User: A tyrosine, with its broad ring and polar tip, sits on a strand of Dictyostelium ubiquitin-like protein NEDD8-like protein 1. What suits the surface around it?

The target sequence: MLVKVSIHGQEYDLEVQPTDKIQEIKSKINELNGTPVEQIHPYIAGHAMKDGTTISDYPQIVEGSKIQVRVILKSQSDNSEKSEKSGKSEKDCILM

The starting minibinder: SSSSESEAEIYKLLDEFFEEVTDDFEKYIDNGLVTEDNLEEVIEKIIEKTLKDMKNKELIEKEFKKDPEIYKNIKETLKELYEEYKEKS

The predicted pose of the binder on its target:
């Protein structure tokens, strides 16, 4: 099915399948304009489209739907939270 | 909902709202108006301002009540944009 992808106010047509994973959608966008996959954050009607899900997991997506893409320059999410810096994270606790 | 045309209209409005909020927030960052102390306040202020400028504000507010995840995702996106700005500077 054909959907639209909006990136910085420009629209692109994208052929997708209901079984396509969101990671595959990000790869297609990378092929379109060279945006690194880790910077691609797609949304449909205000819902974040998460890795590990498929197009069919978002009932808001139909033929001609517009997927909003936000490009966020986060090099890597904070997966390696406790790696360096001597790990003395006492006062800046996330529990706040 | 029941009406299919109404749902398509609200989805389009939400997409426009999300785009405007994000664009406005980037302007606040570029102008040095965002700090860790006022981050949440600025986010809520921009959301409120953008809603005021939308013609169908009541439809958007009604949708936020039906699906609170939409509002949450907007706030999370703006917080991530701020974190990237902080890392770059």
């Amino acid at each position: 099915m054909l959907v639209k992808v909006s990136i910085h106010g420009q629209e692109y047509d994208l052929e997708v399948q209901p079984t396509d994973k969101i990671q595959e959608i990000k790869s297609k966008i990378n092929e379109l304009n060279g945006t690194p996959v880790e910077q691609i954050h797609p949304y449909i009607a205000g819902h974040a489209m998460k890795d590990g899900t498929t197009i069919s997991d978002y009932p808001q997506i139909v033929e001609g739907s517009k997927i909003q893409v936000r490009v966020i320059l986060k090099s890597q999410s904070d997966n390696s939270e406790k790696s360096e810096k001597s790990g003395k994270s006492e006062k800046d606790c996330i529990l706040m | 909902s029941s009406s299919s045309e109404s749902e398509a209209e609200i989805y389009k409005l939400l997409d426009e709202f999300f785009e405007e909020v994000t664009d406005d927030f980037e302007k606040y960052i570029d102008n040095g108006l965002v700090t860790e102390d006022n981050l949440e306040e600025v986010i809520e202020k921009i959301i409120e301002k953008t809603l005021k400028d939308m013609k169908n504000k009541e439809l958007i507010e009604k949708e936020f009540k039906k699906d609170p995840e939409i509002y949450k995702n907007i706030k999370e996106t703006l917080k991530e944009l701020y974190e990237e700005y902080k890392e770059k500077s």

Advisor: Substitutions in the binder offer clues. Every structure and outcome here is computed, not measured.

User: What comes of E to R at position 19, E to Q at 69 and K to M at 88?

Advisor: The starting design has no reliable placement on the target, so its contacts are unknown. This variant scores below it. It also lacks a dependable pose, leaving the loss unexplained, and the start remains the current lead.

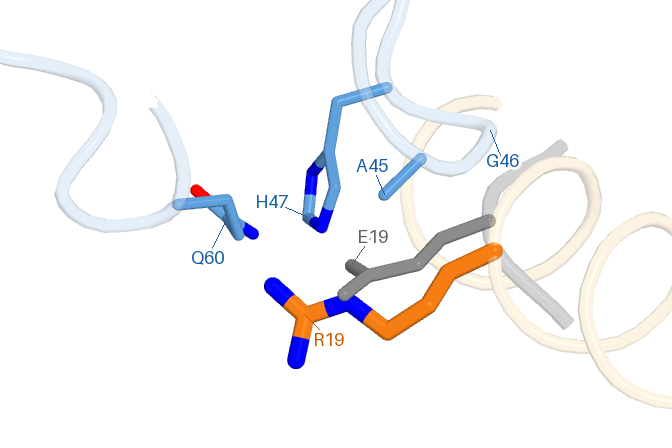
E to R at position 19 near target A45, G46 and H47, with the old binder laid onto the new pose (old side chain gray, new orange, target blue). Dashes in these pictures mark polar contacts in a single prediction; some don't hold up in repeat predictions, and the text doesn't count them.

User: And T to S at position 77?

Advisor: The threonine, in helix 4, has no assignable partners. Predicted binding is far stronger, making this the current lead. S77 rests against that target tyrosine, Y43, and hydrogen-bonds to the backbone of target G46. Serine keeps the hydroxyl but drops a methyl group, which probably lets the helix sit closer.

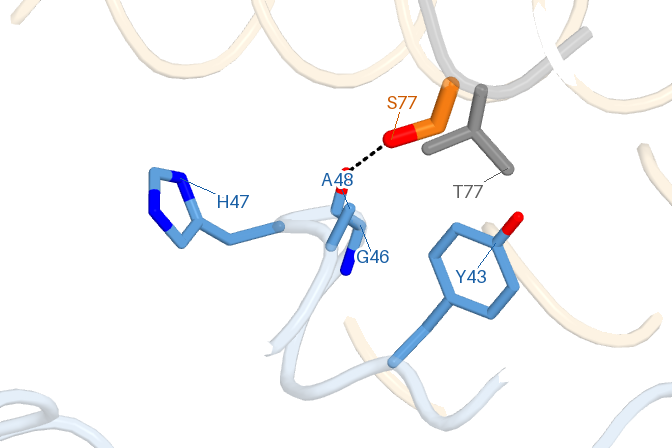
T to S at position 77 beside target Y43 and G46, with the old binder laid onto the new pose.

User: How about Y to W at position 11, L to Q at 14 and L to I at 81?

Advisor: Y11 touches target Q60, L14 meets target A45, and L81 lies against target R70 and I72. Computed binding drops sharply, so the lead stands. The pose becomes uncertain, perhaps because contacts on helices 1 and 4 change together, but no single substitution can be blamed.

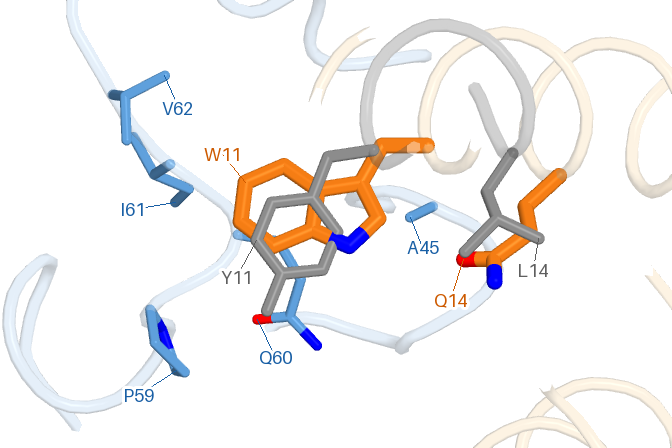
Y to W at position 11 and L to Q at 14, near target A45, P59 and Q60.

User: What does E to R at position 61 do?

Advisor: E61, in helix 3, has no consistent target partner. The variant scores about level and is not kept. Arginine finds no partner either, which may be why reversing the charge matters little.

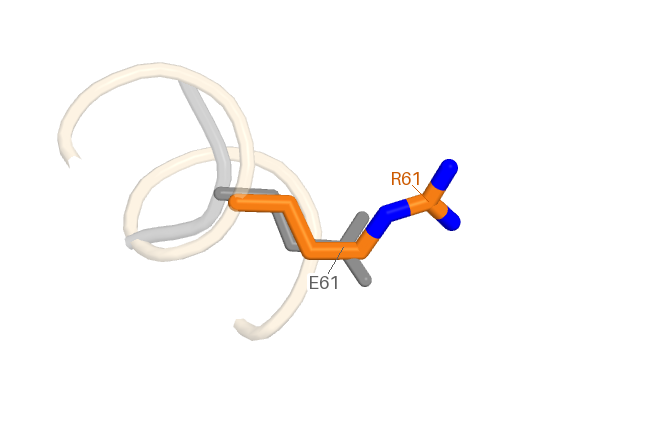
E to R at position 61, with no target residue close enough to draw.

User: Take Y to E at position 11, E to L at 80 and L to H at 81.

Advisor: Y11 contacts target Q60, E80 forms a salt bridge with target K50, and L81 touches target R70 and I72. The predicted loss is large, and the lead stays. No clear pose emerges; giving up a ring, a charge pair and a hydrophobic side chain could each contribute.

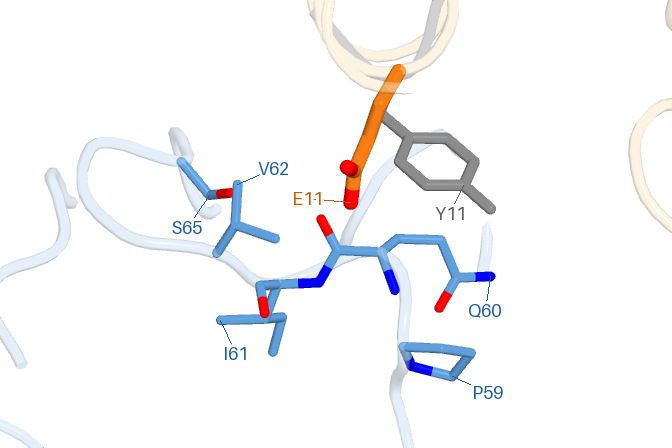
Y to E at position 11 near target P59 and Q60, with the variant laid onto the earlier pose.

User: What about N to D at position 56, E to L at 84 and Y to L at 85?

Advisor: Loop residue N56 makes no lasting contact, E84 leans on target H41 and I72, and Y85 on that same isoleucine. Predicted binding is essentially unchanged, so none carries forward. The leucines keep those partners, suggesting that neither charge nor ring is essential there. Binder F18 also picks up target Q68.

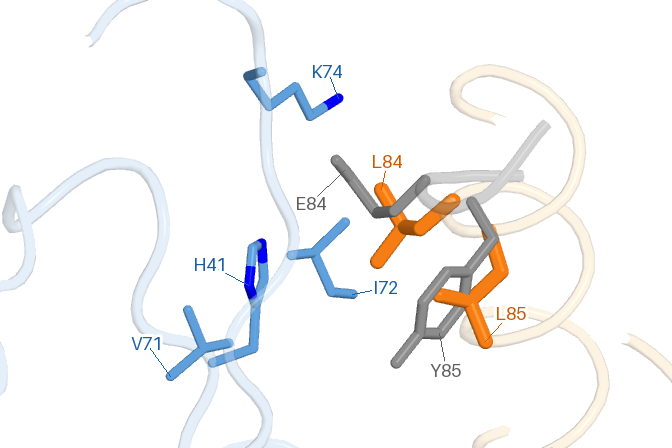
E to L at position 84 and Y to L at 85, beside target H41 and I72.

User: And D to N at position 15 with K to A at 88?

Advisor: D15 hydrogen-bonds to the backbone of target A45, while K88 grazes target L73 and K74. Computed binding goes up, and both substitutions enter the lead. N15 nestles against target A45 and bonds to the target backbone there and at K66. A88 makes only glancing contacts, and binder I74 loses target G46. An amide both donates and accepts hydrogen bonds, which may suit exposed backbone, though removing a positive charge near target K74 could also help.

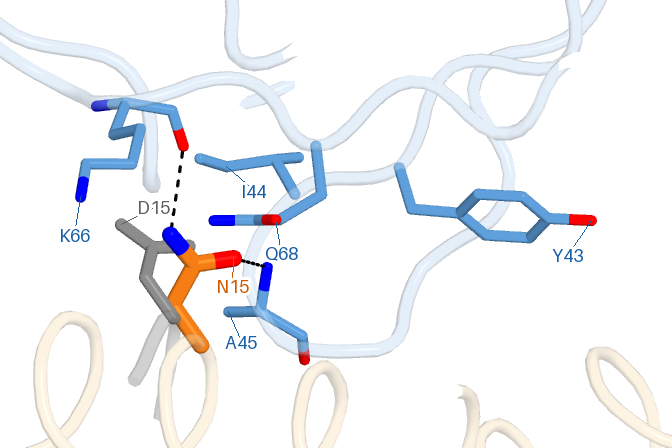
D to N at position 15 near target A45 and K66.

User: How do L to Q at position 14, D to I at 24 and E to L at 84 fare?

Advisor: L14 touches target A45, D24 has no regular partner, and E84 meets target H41 and I72 while pairing with target K74. The variant scores above the current lead and replaces it. Q14 only brushes target A45, I24 stays free, and L84 keeps the packing without the salt bridge. These contacts do not explain the gain.

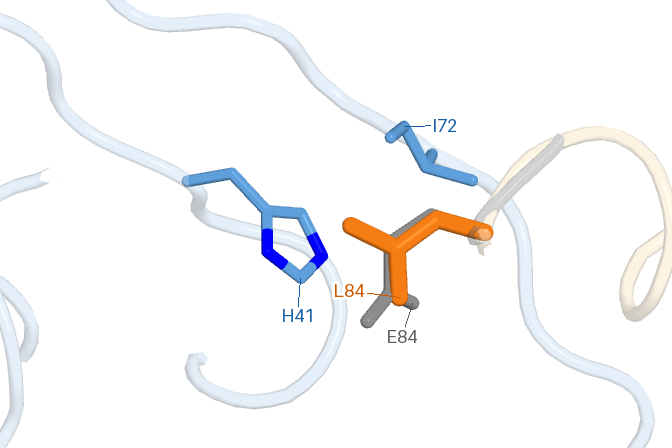
E to L at position 84 beside target H41 and I72, with the old binder laid onto the new pose.

User: What follows from F to E at position 18 and S to W at 89?

Advisor: F18 lies against target Y43 and G46; S89 has no stable contact. Predicted binding is much weaker, and neither is kept. The binder can no longer be placed reliably. A carboxylate probably fits poorly where a ring covers the tyrosine, although the tryptophan's effect cannot be separated.

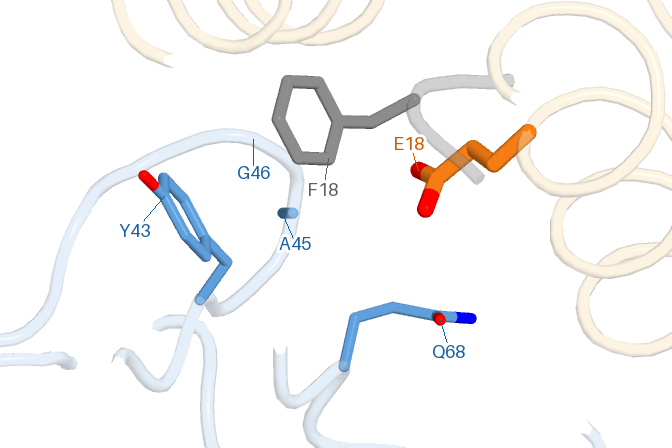
F to E at position 18 near target Y43 and G46.

User: And E to W at position 26?

Advisor: E26 forms a salt bridge with target R70. Computed binding goes down, so glutamate stays. W26 settles on target I72, binder Y85 loses its contact there, and binder N15 gains a hydrogen bond to target Q68. The new contacts apparently do not repay the lost ones.

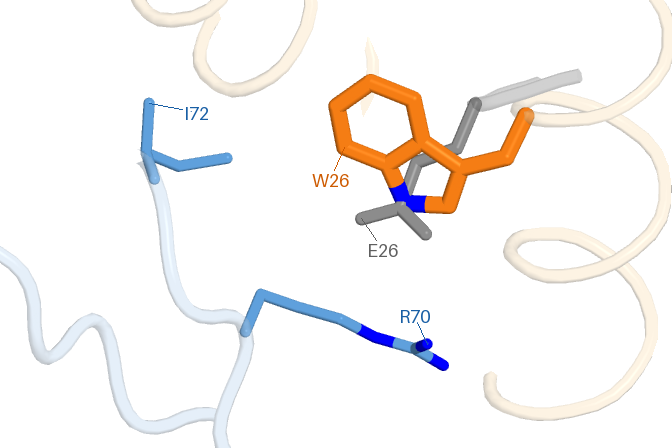
E to W at position 26 beside target R70 and I72.

User: Consider E to N at position 19 with T to K at 22.

Advisor: E19 pairs with target K66 and touches target Q68, while T22 rests on target R70. This variant scores far below the lead and is dropped. Its pose is unresolved. Removing an acid and adding a base plausibly clashes with this positively charged patch.

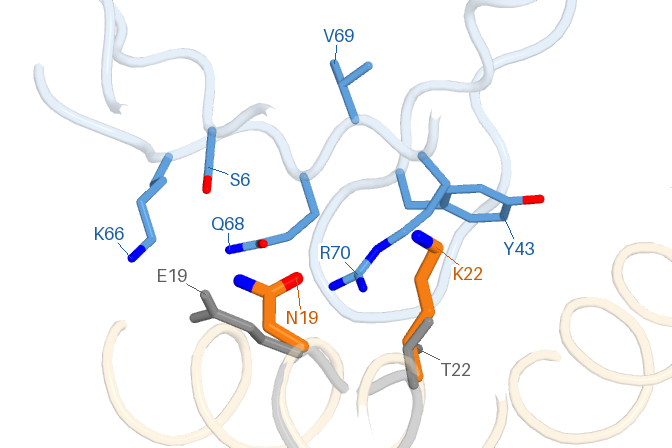
E to N at position 19 and T to K at 22 near target K66, Q68 and R70, with the variant laid onto the earlier pose.

User: What if E to W at position 26 comes with N to Y at 73?

Advisor: E26 pairs with target R70, and N73 touches and hydrogen-bonds to target H47. There is a large predicted loss, leaving the lead in place. No trustworthy pose remains. Since W26 alone costs less, Y73 seems to add harm, possibly by crowding the target's loop.

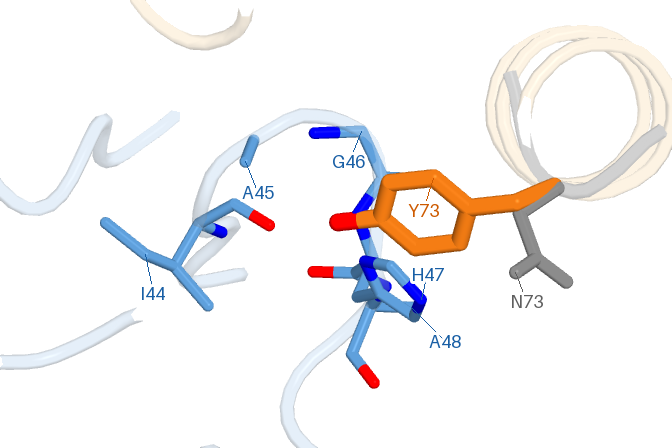
N to Y at position 73 near target G46 and H47, with the variant laid onto the earlier pose.

User: How about D to L at position 30, N to E at 31 and L to I at 81?

Advisor: Only L81 has steady partners, target Y43 and R70. Computed binding holds about even, and the lead is retained. I81 keeps just the tyrosine contact, and the other two still have none. Position 81 appears to tolerate another hydrophobic shape here.

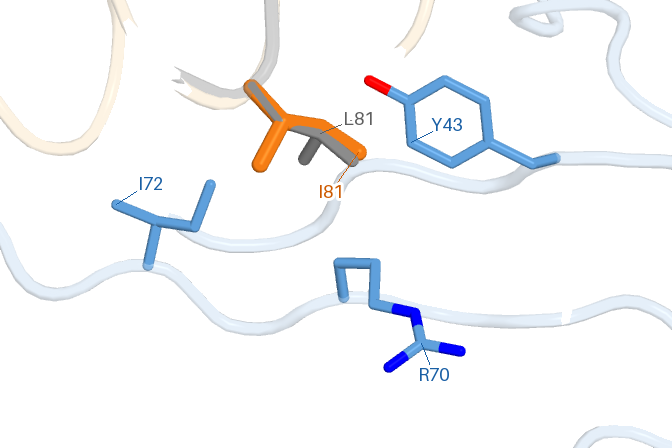
L to I at position 81 near target Y43, R70 and I72.

User: And A to I at position 8 with T to A at 22?

Advisor: A8 lacks a consistent contact, and T22 sits against target R70. Predicted binding is stronger, so both carry forward. I8 reaches target V62, while A22 only skims the arginine. The added hydrophobic contact is a plausible cause, though neither substitution is tested alone.

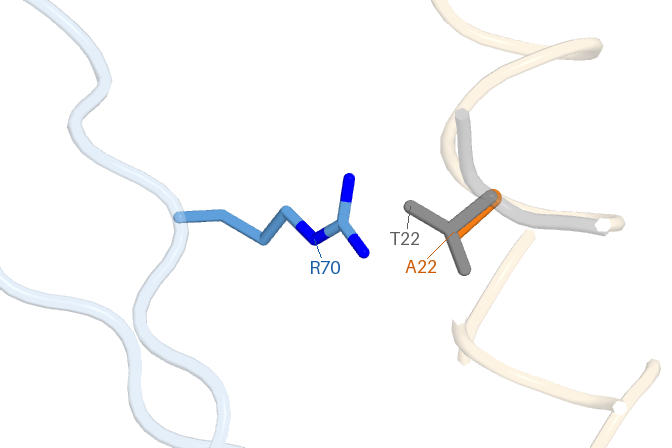
T to A at position 22 beside target R70.

User: What happens with Y to S at position 11 and S to Y at 77?

Advisor: Y11 covers target P59 and Q60. S77 touches target Y43 and bonds to the target backbone at G46 and A48. Computed binding falls steeply, and the lead stands. With no credible pose, the cause is uncertain: tyrosine may be too bulky at 77, and serine too small at 11.

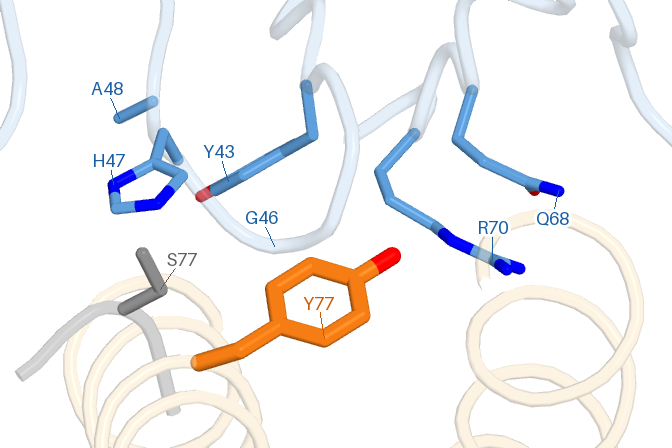
S to Y at position 77 near target Y43, G46 and A48.

User: And Y to W at position 11, D to K at 30 and I to M at 47?

Advisor: Y11 lies on target P59 and Q60, while binder D30 and I47 have no steady target partners. The result is a predicted gain and a new lead. W11 keeps both partners, and K30 and M47 acquire none. Binder A88 gains a backbone-to-backbone hydrogen bond with target S75, while binder E80 and L81 lose contact with target Y43. The larger ring may cover the proline better, but credit belongs to the group.

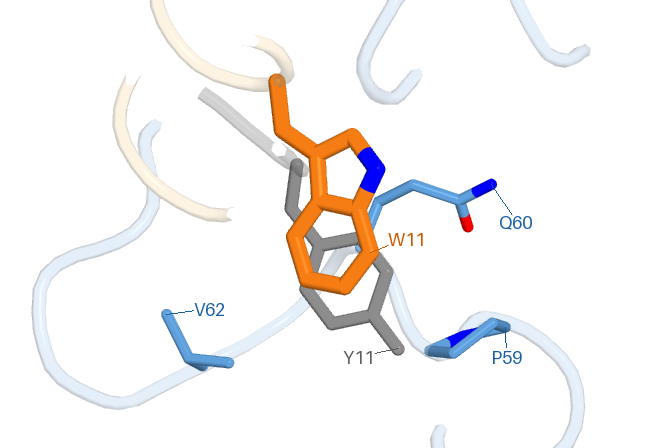
Y to W at position 11 beside target P59, Q60 and V62.

User: Which design comes out best overall?

Advisor: That latest variant, which scores far above the start: SSSSESEIEIWKLQNEFFEEVADIFEKYIKNGLVTEDNLEEVIEKIMEKTLKDMKNKELIEKEFKKDPEIYKNIKESLKELYELYKEAS

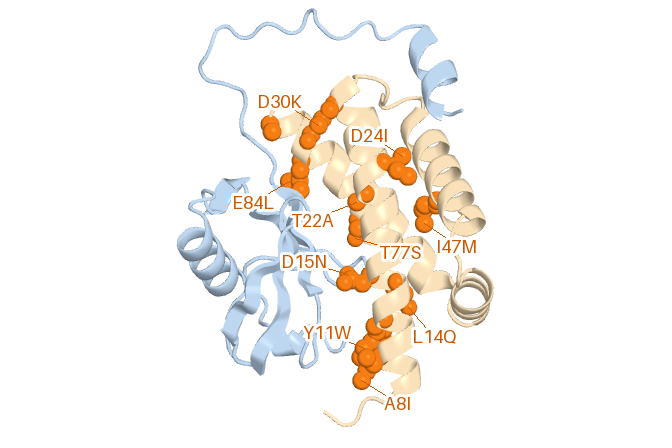
The final complex, with the target pale blue, the binder pale orange and side chains that differ from the start as orange spheres.

User: So what does this target want from a binder?

Advisor: The predictions favor helices 1 and 4 lying around target Y43 and its neighboring loop. The clearest evidence supports a small serine at binder position 77, bonding to the target backbone. Grouped substitutions suggest an aromatic at 18 and asparagines at 15 and 73.

In the best model, binder acids at 19, 23 and 26 pair with target K66 and R70. Binder I8 and W11 supply hydrophobic bulk against target P59, Q60 and V62, while binder L81, L84 and Y85 cover target R70, H41 and I72.

The predictions disfavor tryptophan at 26 and threonine at 77. With less certainty, since those substitutions come in groups, they also argue against large rings at 73 or 77, charge at 18, small or acidic residues at 11, and a more positive surface at 19 and 22.